# Designing a nanobody against a Stappiaceae tRNA methyltransferase

The target is a putative tRNA (adenine(37)-N6)-methyltransferase from Stappiaceae, possibly just one domain of it.

Target sequence: MMNTTLRVIGTVRPFAEGFRVTIDKDYAPGLKGLSDFSHAIVVWLAHETDTDGSQHALSFPSPYTASEEAVGVFATRSPQRPNPVCFSIVHLLSVDETKGVITTPFIDTLPDTPVIDIKPYFPASDLVKSASIPRHFGHWPSCYEDSASFDWDAEFR

Starting nanobody, numbered sequentially along the chain: QVKLEESGGGSVQAGGSLRLSCAASGHTSNILDMGWFRQVPGKEREGVARIFVEVGTTWYADSVRDRFTISQDNAKNTVYLQMNSLKLEDTAIYYCTLQKRRGLFISGGSKVWGQGTQVTVSS

Folding the sequences together gives this model.
């Protein structure tokens, strides 16, 4: 069995109207070139959900209001999962390579959330034009930009 | 939906104090943070203070640090902004905001805005 150590490279903190992702000094040189992208994928740990039975959650009874069916954890984006590794696409408002600071209007994390990786968003690998989802989600927005105006409170139990 | 109701604005002389309140009603589960922004006519809105309601972490703009305090009453889904040592430059419309945590990590979550309350500081 192979064991792998993940390194925390930074932290999410609130800032003004949005959020900062602050990259530790030793990793800040890795930000070179990121400012040429409009969006990135931030990989973070849901560290506050990693304390009890969340590692054993393999199914949820009915997590969505649009369906009464039970759903396996890998068919959700729930942070309550065996490895609470989460991904967020963020709009890059600024990237300060010298200070190791990225500013974004929104990332759905608590303050002090550990960041373990950042990747630029590439349409060639990250956009699937022909993707489909279960029919009961047919009323959900079809893209990132439309998600901000949607009433997400009504969609989850 | 969530609705925000601000109160506590008004006029005060420089050096005085005001306390703003913002009550959230409706679907108040999964709140990530609440906070206050202000806007002077002809300028961009600026963040003043934020509180992450579940953990209690706060943030303040440098211009108000040590003069303003954000606090919460979770039983009433209400946040407060205590504004002390008020200056002429604190004159603005103050807006309460609320942002939800989604659990699905869908980008572009919505921010709810109050209607705003006027704070006027005079010499």
């Amino acid at each position: 069995m192979m064991n792998t150590t993940l390194r925390v490279i930074g932290t999410v903190r609130p800032f003004a109207e949005g959020f900062r992702v602050t990259i530790d000094k030793d990793y800040a040189p890795g930000l070179k070139g990121l400012s040429d992208f409009s969006h990135a994928i931030v990989v973070w740990l849901a560290h506050e959900t990693d304390t009890d039975g969340s590692q054993h959650a393999l199914s949820f009874p009915s997590p969505y209001t649009a369906s009464e069916e039970a759903v396996g954890v890998f068919a959700t984006r729930s942070p309550q999962r065996p490895n609470p590794v989460c991904f967020s696409i963020v709009h890059l408002l600024s990237v300060d390579e010298t200070k190791g600071v990225i500013t974004t209007p929104f990332i759905d994390t608590l303050p002090d959330t550990p960041v373990i990786d950042i990747k630029p968003y590439f349409p060639a690998s990250d956009l699937v034009k022909s993707a489909s989802i279960p029919r009961h989600f047919g009323h959900w927005p079809s893209c990132y930009e439309d998600s901000a105006s949607f009433d997400w409170d009504a969609e989850f139990r | 939906q969530v609705k925000l109701e601000e109160s506590g604005g008004g006029s005060v002389q420089a050096g005085g104090s005001l306390r703003l309140s913002c009550a959230a009603s409706g679907h108040t589960s999964n709140i990530l943070d609440m906070g206050w922004f202000r806007q002077v006519p002809g300028k961009e809105r600026e963040g003043v203070a934020r509180i992450f309601v579940e953990v209690g972490t706060t943030w303040y703009a440098d211009s108000v640090r040590d003069r303003f305090t954000i606090s919460q009453d979770n039983a009433k889904n209400t946040v407060y902004l205590q504004m002390n040592s008020l200056k002429l430059e604190d004159t603005a419309i103050y807006y309460c905001t609320l942002q939800k945590r989604r659990g699905l990590f869908i980008s572009g979550g919505s921010k709810v805005w109050g209607q705003g309350t006027q704070v006027t500081v005079s010499s």

All structures and effects on binding are computed, not measured, and reflect how a structure prediction model judges the interface.

## The binder's loops near target F106 and P14–F19

Binder G109, in CDR3, grazes target F106 and A148. What does G109→T do?

Result: Predicted binding is weaker, so glycine stays. The variant cannot be placed reliably on the target; perhaps this position needs glycine's small size or flexibility.

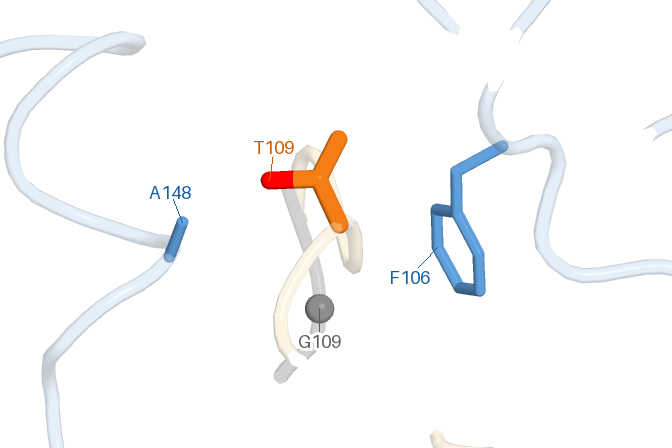
G109→T laid onto the earlier pose near target F106 and A148, with the old residue gray, the new orange and the target's residues blue. Throughout, dashed lines are the polar contacts of just the one model drawn; the description keeps to bonds found in a majority of the models.

In CDR2, W59 rests against target P14, F15 and A16. How does W59→L fare?

Result: It is expected to help greatly, and the variant becomes the working design. Leucine still meets P14 and F15, while binder R50 gains a hydrogen bond to the target's F15 backbone and contacts with A16 and F19. The smaller side chain may let the arginine settle closer.

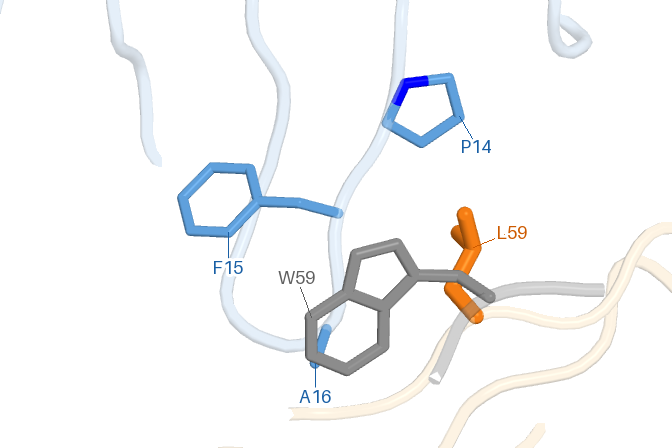
W59→L with target P14, F15 and A16.

D33, in CDR1, lies just within reach of target F19. What follows from D33→M?

Result: Predicted binding is much weaker, and aspartate stays. Methionine contacts target F19 and F106, but binder R50 loses its packing against target A16 and F19, as does binder R102 against target D108. The longer side chain may disturb its neighbours.

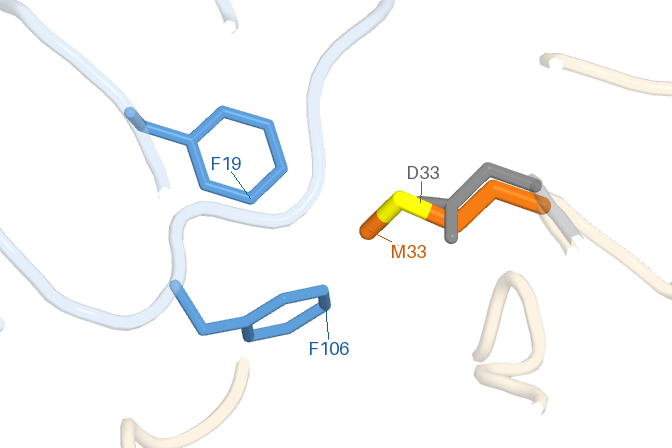
D33→M beside target F19 and F106.

In CDR2, R50 hydrogen-bonds to the backbone of target F15 and G18 and lies against A16 and F19, while T57 meets target P111. What happens with R50→K + T57→M?

Result: The pair is expected to hurt badly and is dropped. No dependable pose emerges. Lysine may fail to reproduce arginine's hydrogen bonds, but the two substitutions cannot be judged separately.

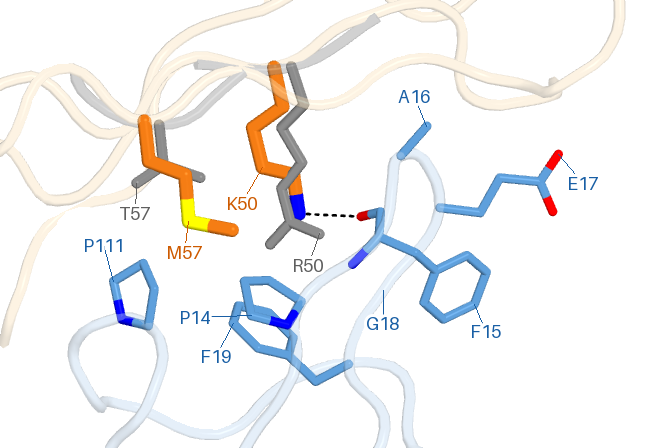
R50→K + T57→M with target P14–F19 and P111.

## Around CDR1

Binder D33 still makes only slight contact with target F19. What is the effect of D33→E?

Result: Predicted binding is far weaker, so the working design stands. Glutamate also only skims F19, and binder F37, R102 and I106 lose packing against target E17, D108 and W140, respectively. Since the charge is unchanged, the extra length is the likely problem.

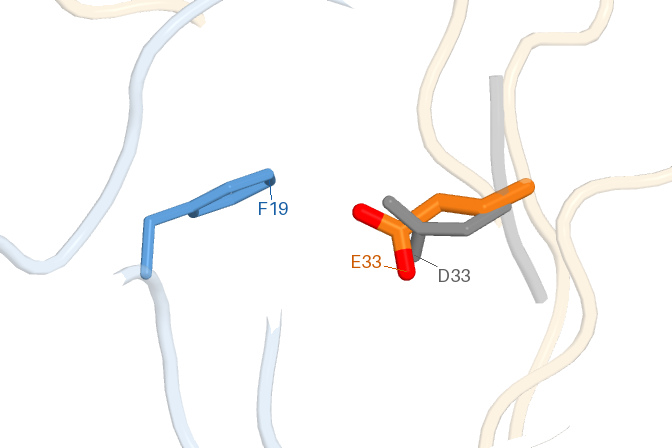
D33→E next to target F19.

CDR1's L32 brushes target F19, F106 and D108–L110, and CDR3's G108 brushes target S147. How does L32→F + G108→Y compare?

Result: This variant is expected to bind much more weakly and is discarded. Its pose is uncertain. Either aromatic ring, or both, might crowd the interface.

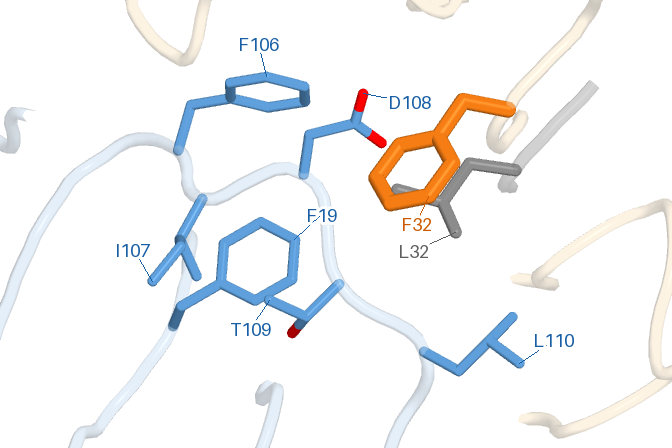
L32→F with target F19 and F106–L110.

Given those same light contacts at binder L32, what does L32→H do?

Result: It is expected to hurt, and leucine remains. Histidine lies against target F19 and F106 and hydrogen-bonds to the T109 backbone. CDR3 gains hydrogen bonds too, but binder V55 and R102 lose packing against target P111 and D108. Accommodating the ring may cost more than its contacts return.

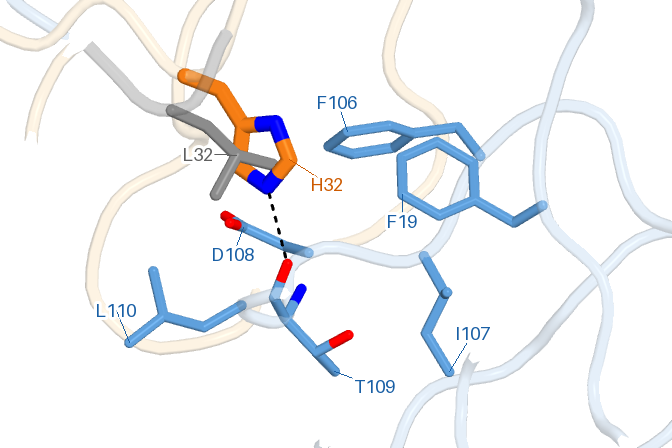
L32→H among target F19, F106 and T109.

Binder D33 grazes target F19, and binder L59 sits against target P14 and F15. What comes of D33→W + L59→M?

Result: Predicted binding is much weaker, and neither substitution is kept. Both new residues retain the old contacts, while binder R102 and I106 lose packing against target D108 and W140. Tryptophan is the likelier cause, given the other enlargements of D33, although this variant does not isolate it.

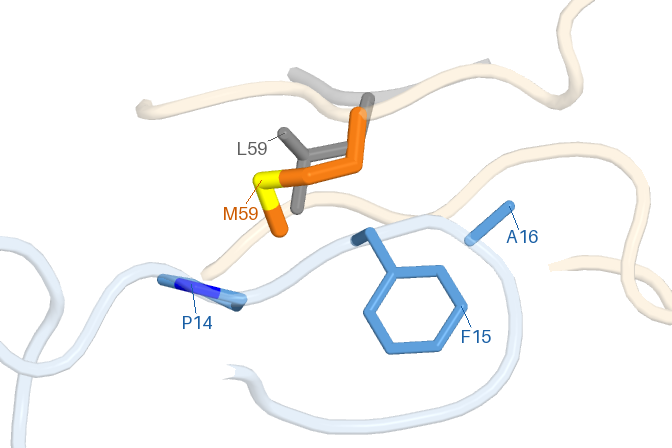
L59→M beside target P14, F15 and A16.

## CDR3 near target D108

In CDR3, R102 and G103 both hydrogen-bond through their backbones to target D108, and R102 also leans against it. How does R102→Y + G103→D fare?

Result: Predicted binding is stronger, and both substitutions enter the working design. Tyrosine contacts target W152, D153 and F156 and hydrogen-bonds to D153. Binder D103 only skims target R77–Q80, while binder R101 now rests against target D108. A ring bearing a hydroxyl plausibly suits this aromatic and acidic patch, but the gain belongs to the pair.

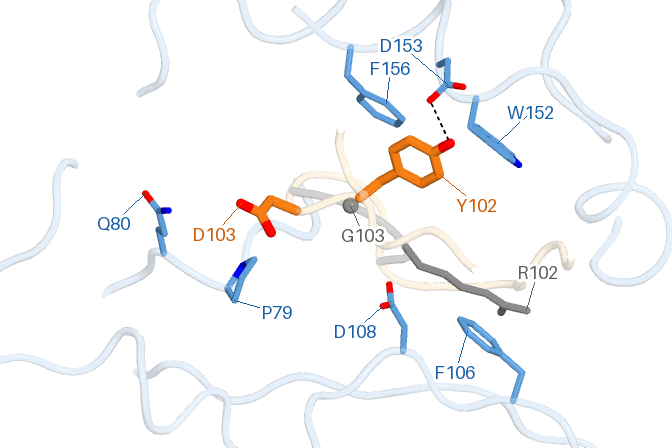
R102→Y + G103→D with target P79, D108, W152, D153 and F156.

Binder R101 forms a salt bridge with target D108, and binder Y102 engages target W152, D153 and F156. What about R101→H + Y102→I?

Result: Together they are expected to hurt greatly, so both are rejected. Histidine touches D108 without the salt bridge. Isoleucine keeps the aromatic contacts and bonds to D108 through its backbone, but the hydrogen bond to D153 is gone. Either lost polar interaction could matter.

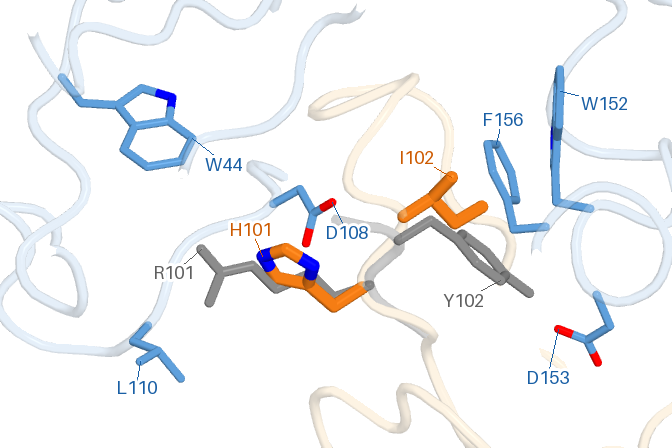
R101→H + Y102→I with target D108, W152, D153 and F156.

## Contacts across the three CDRs

CDR2's R50 still bonds to the backbone of target F15 and G18 and contacts A16 and F19. What does R50→E do?

Result: Predicted binding is far weaker, and arginine is retained. Glutamate scarcely reaches target P14 and F15, and the binder's framework residue F37 loses target E17. The likely reason is that glutamate cannot donate hydrogen bonds to backbone carbonyls; it may also repel E17.

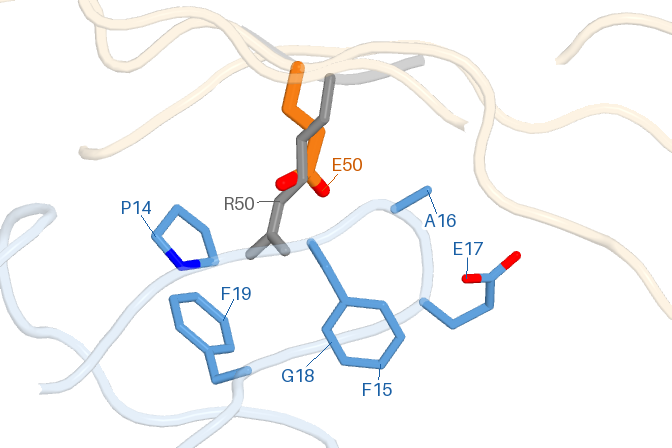
R50→E beside target P14–F19.

CDR3's D103 sits at the fringe of target R77–Q80. What is the effect of D103→V?

Result: Predicted binding is essentially unchanged, and the working design keeps aspartate. Valine contacts target P79, and binder L104 picks up target S78. This suggests that the negative charge at position 103 is dispensable.

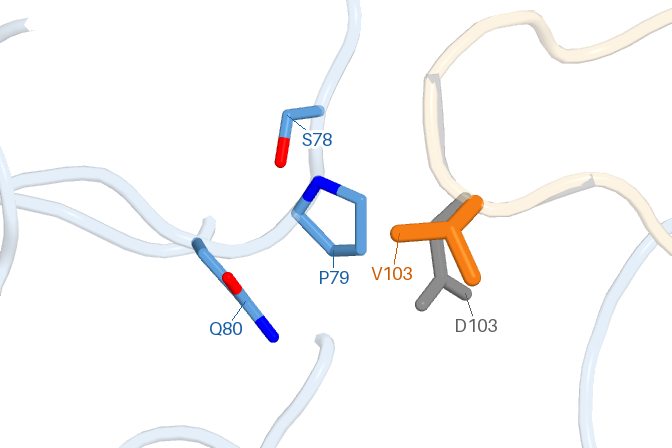
D103→V near target S78, P79 and Q80.

CDR1's L32 now lightly contacts target F106, T109 and L110. How does L32→F fare alone?

Result: It is expected to hurt and is not adopted. Phenylalanine fits more closely against those residues, but binder V55 loses target P111, as it does with histidine. A ring here may shift the neighbouring CDR2.

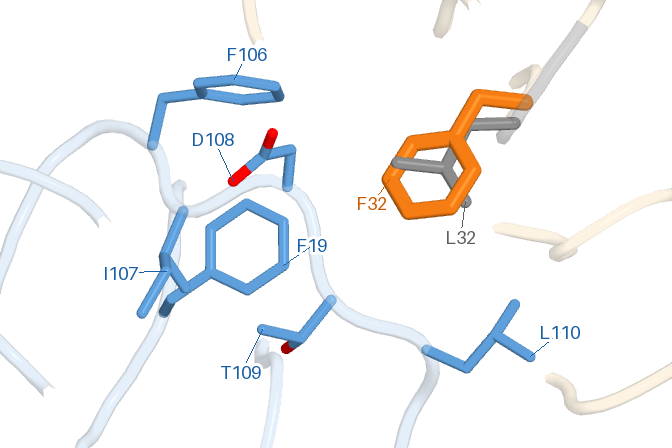
L32→F with target F106, T109 and L110.

In the working design, CDR3's F105 nestles against target W140, W152 and F156. What follows from F105→L?

Result: The substitution is expected to make little difference, so phenylalanine stays. Leucine reaches the same residues, suggesting that hydrophobic contact matters more here than aromaticity.

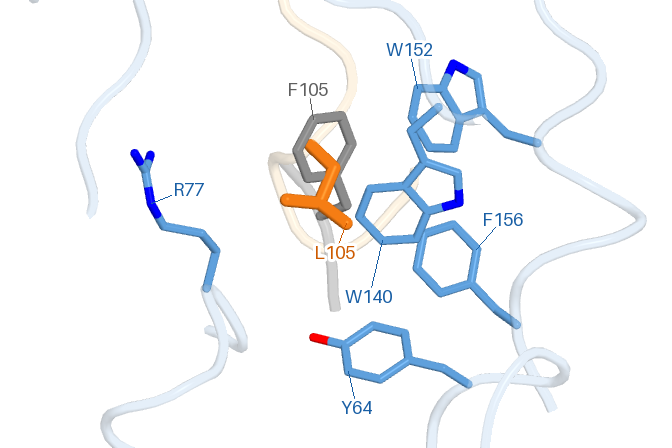
F105→L among target W140, W152 and F156.

CDR3's L104 contacts target P63, T76 and F156 and shares a backbone-to-backbone hydrogen bond with target R77. What happens with L104→G?

Result: Predicted binding is stronger, and the variant becomes the working design. The glycine backbone hydrogen-bonds to both the backbone and side chain of target D108. Binder Y102 gains hydrogen bonds to target D108 and the D153 backbone but loses packing against D153, and binder R101 moves from target D108 to L110. Glycine's flexibility probably lets the loop adopt a better-fitting shape.

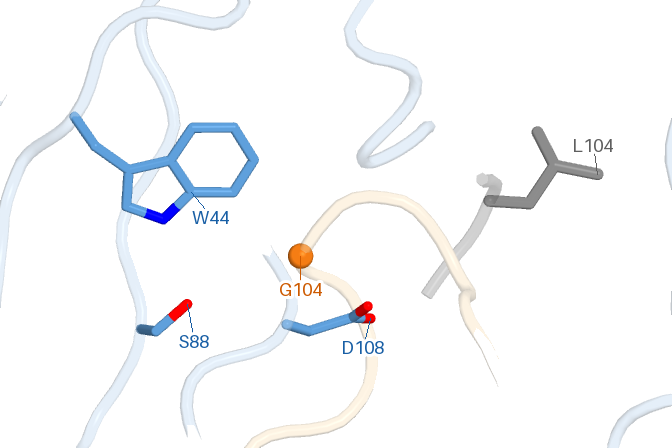
L104→G, with the old binder laid onto the new pose, near target W44, S88 and D108.

## The whole interface

The best design carries W59→L + R102→Y + G103→D + L104→G. Its interface is confidently modelled, and its predicted binding is much stronger than the starting nanobody's.

Final sequence: QVKLEESGGGSVQAGGSLRLSCAASGHTSNILDMGWFRQVPGKEREGVARIFVEVGTTLYADSVRDRFTISQDNAKNTVYLQMNSLKLEDTAIYYCTLQKRYDGFISGGSKVWGQGTQVTVSS

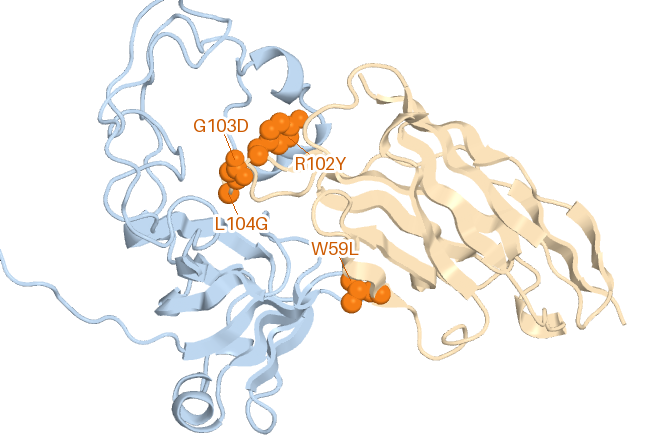
The final complex, with the target pale blue, the binder pale orange and side chains that differ from the start as orange spheres.

Along the target's P14–F19 stretch, the predictions favor arginine at binder position 50 for hydrogen bonds to the backbone, with leucine rather than tryptophan at 59. Binder F52, V55 and T57 cover target P111, though none is tested alone.

In CDR3, they favor glycine at 104, whose backbone meets target D108, and a hydrophobic side chain at 105 against target W140, W152 and F156. Binder R101 and Y102 are also favored, on evidence from paired substitutions only, with the tyrosine spanning target W152, D153 and F156. Position 103 accepts aspartate or valine.

The predictions argue against enlarging binder D33, placing a ring at 32, reversing the charge at 50 or putting threonine at 109. At 32 and 33 especially, added local contact comes with losses elsewhere and weaker predicted binding.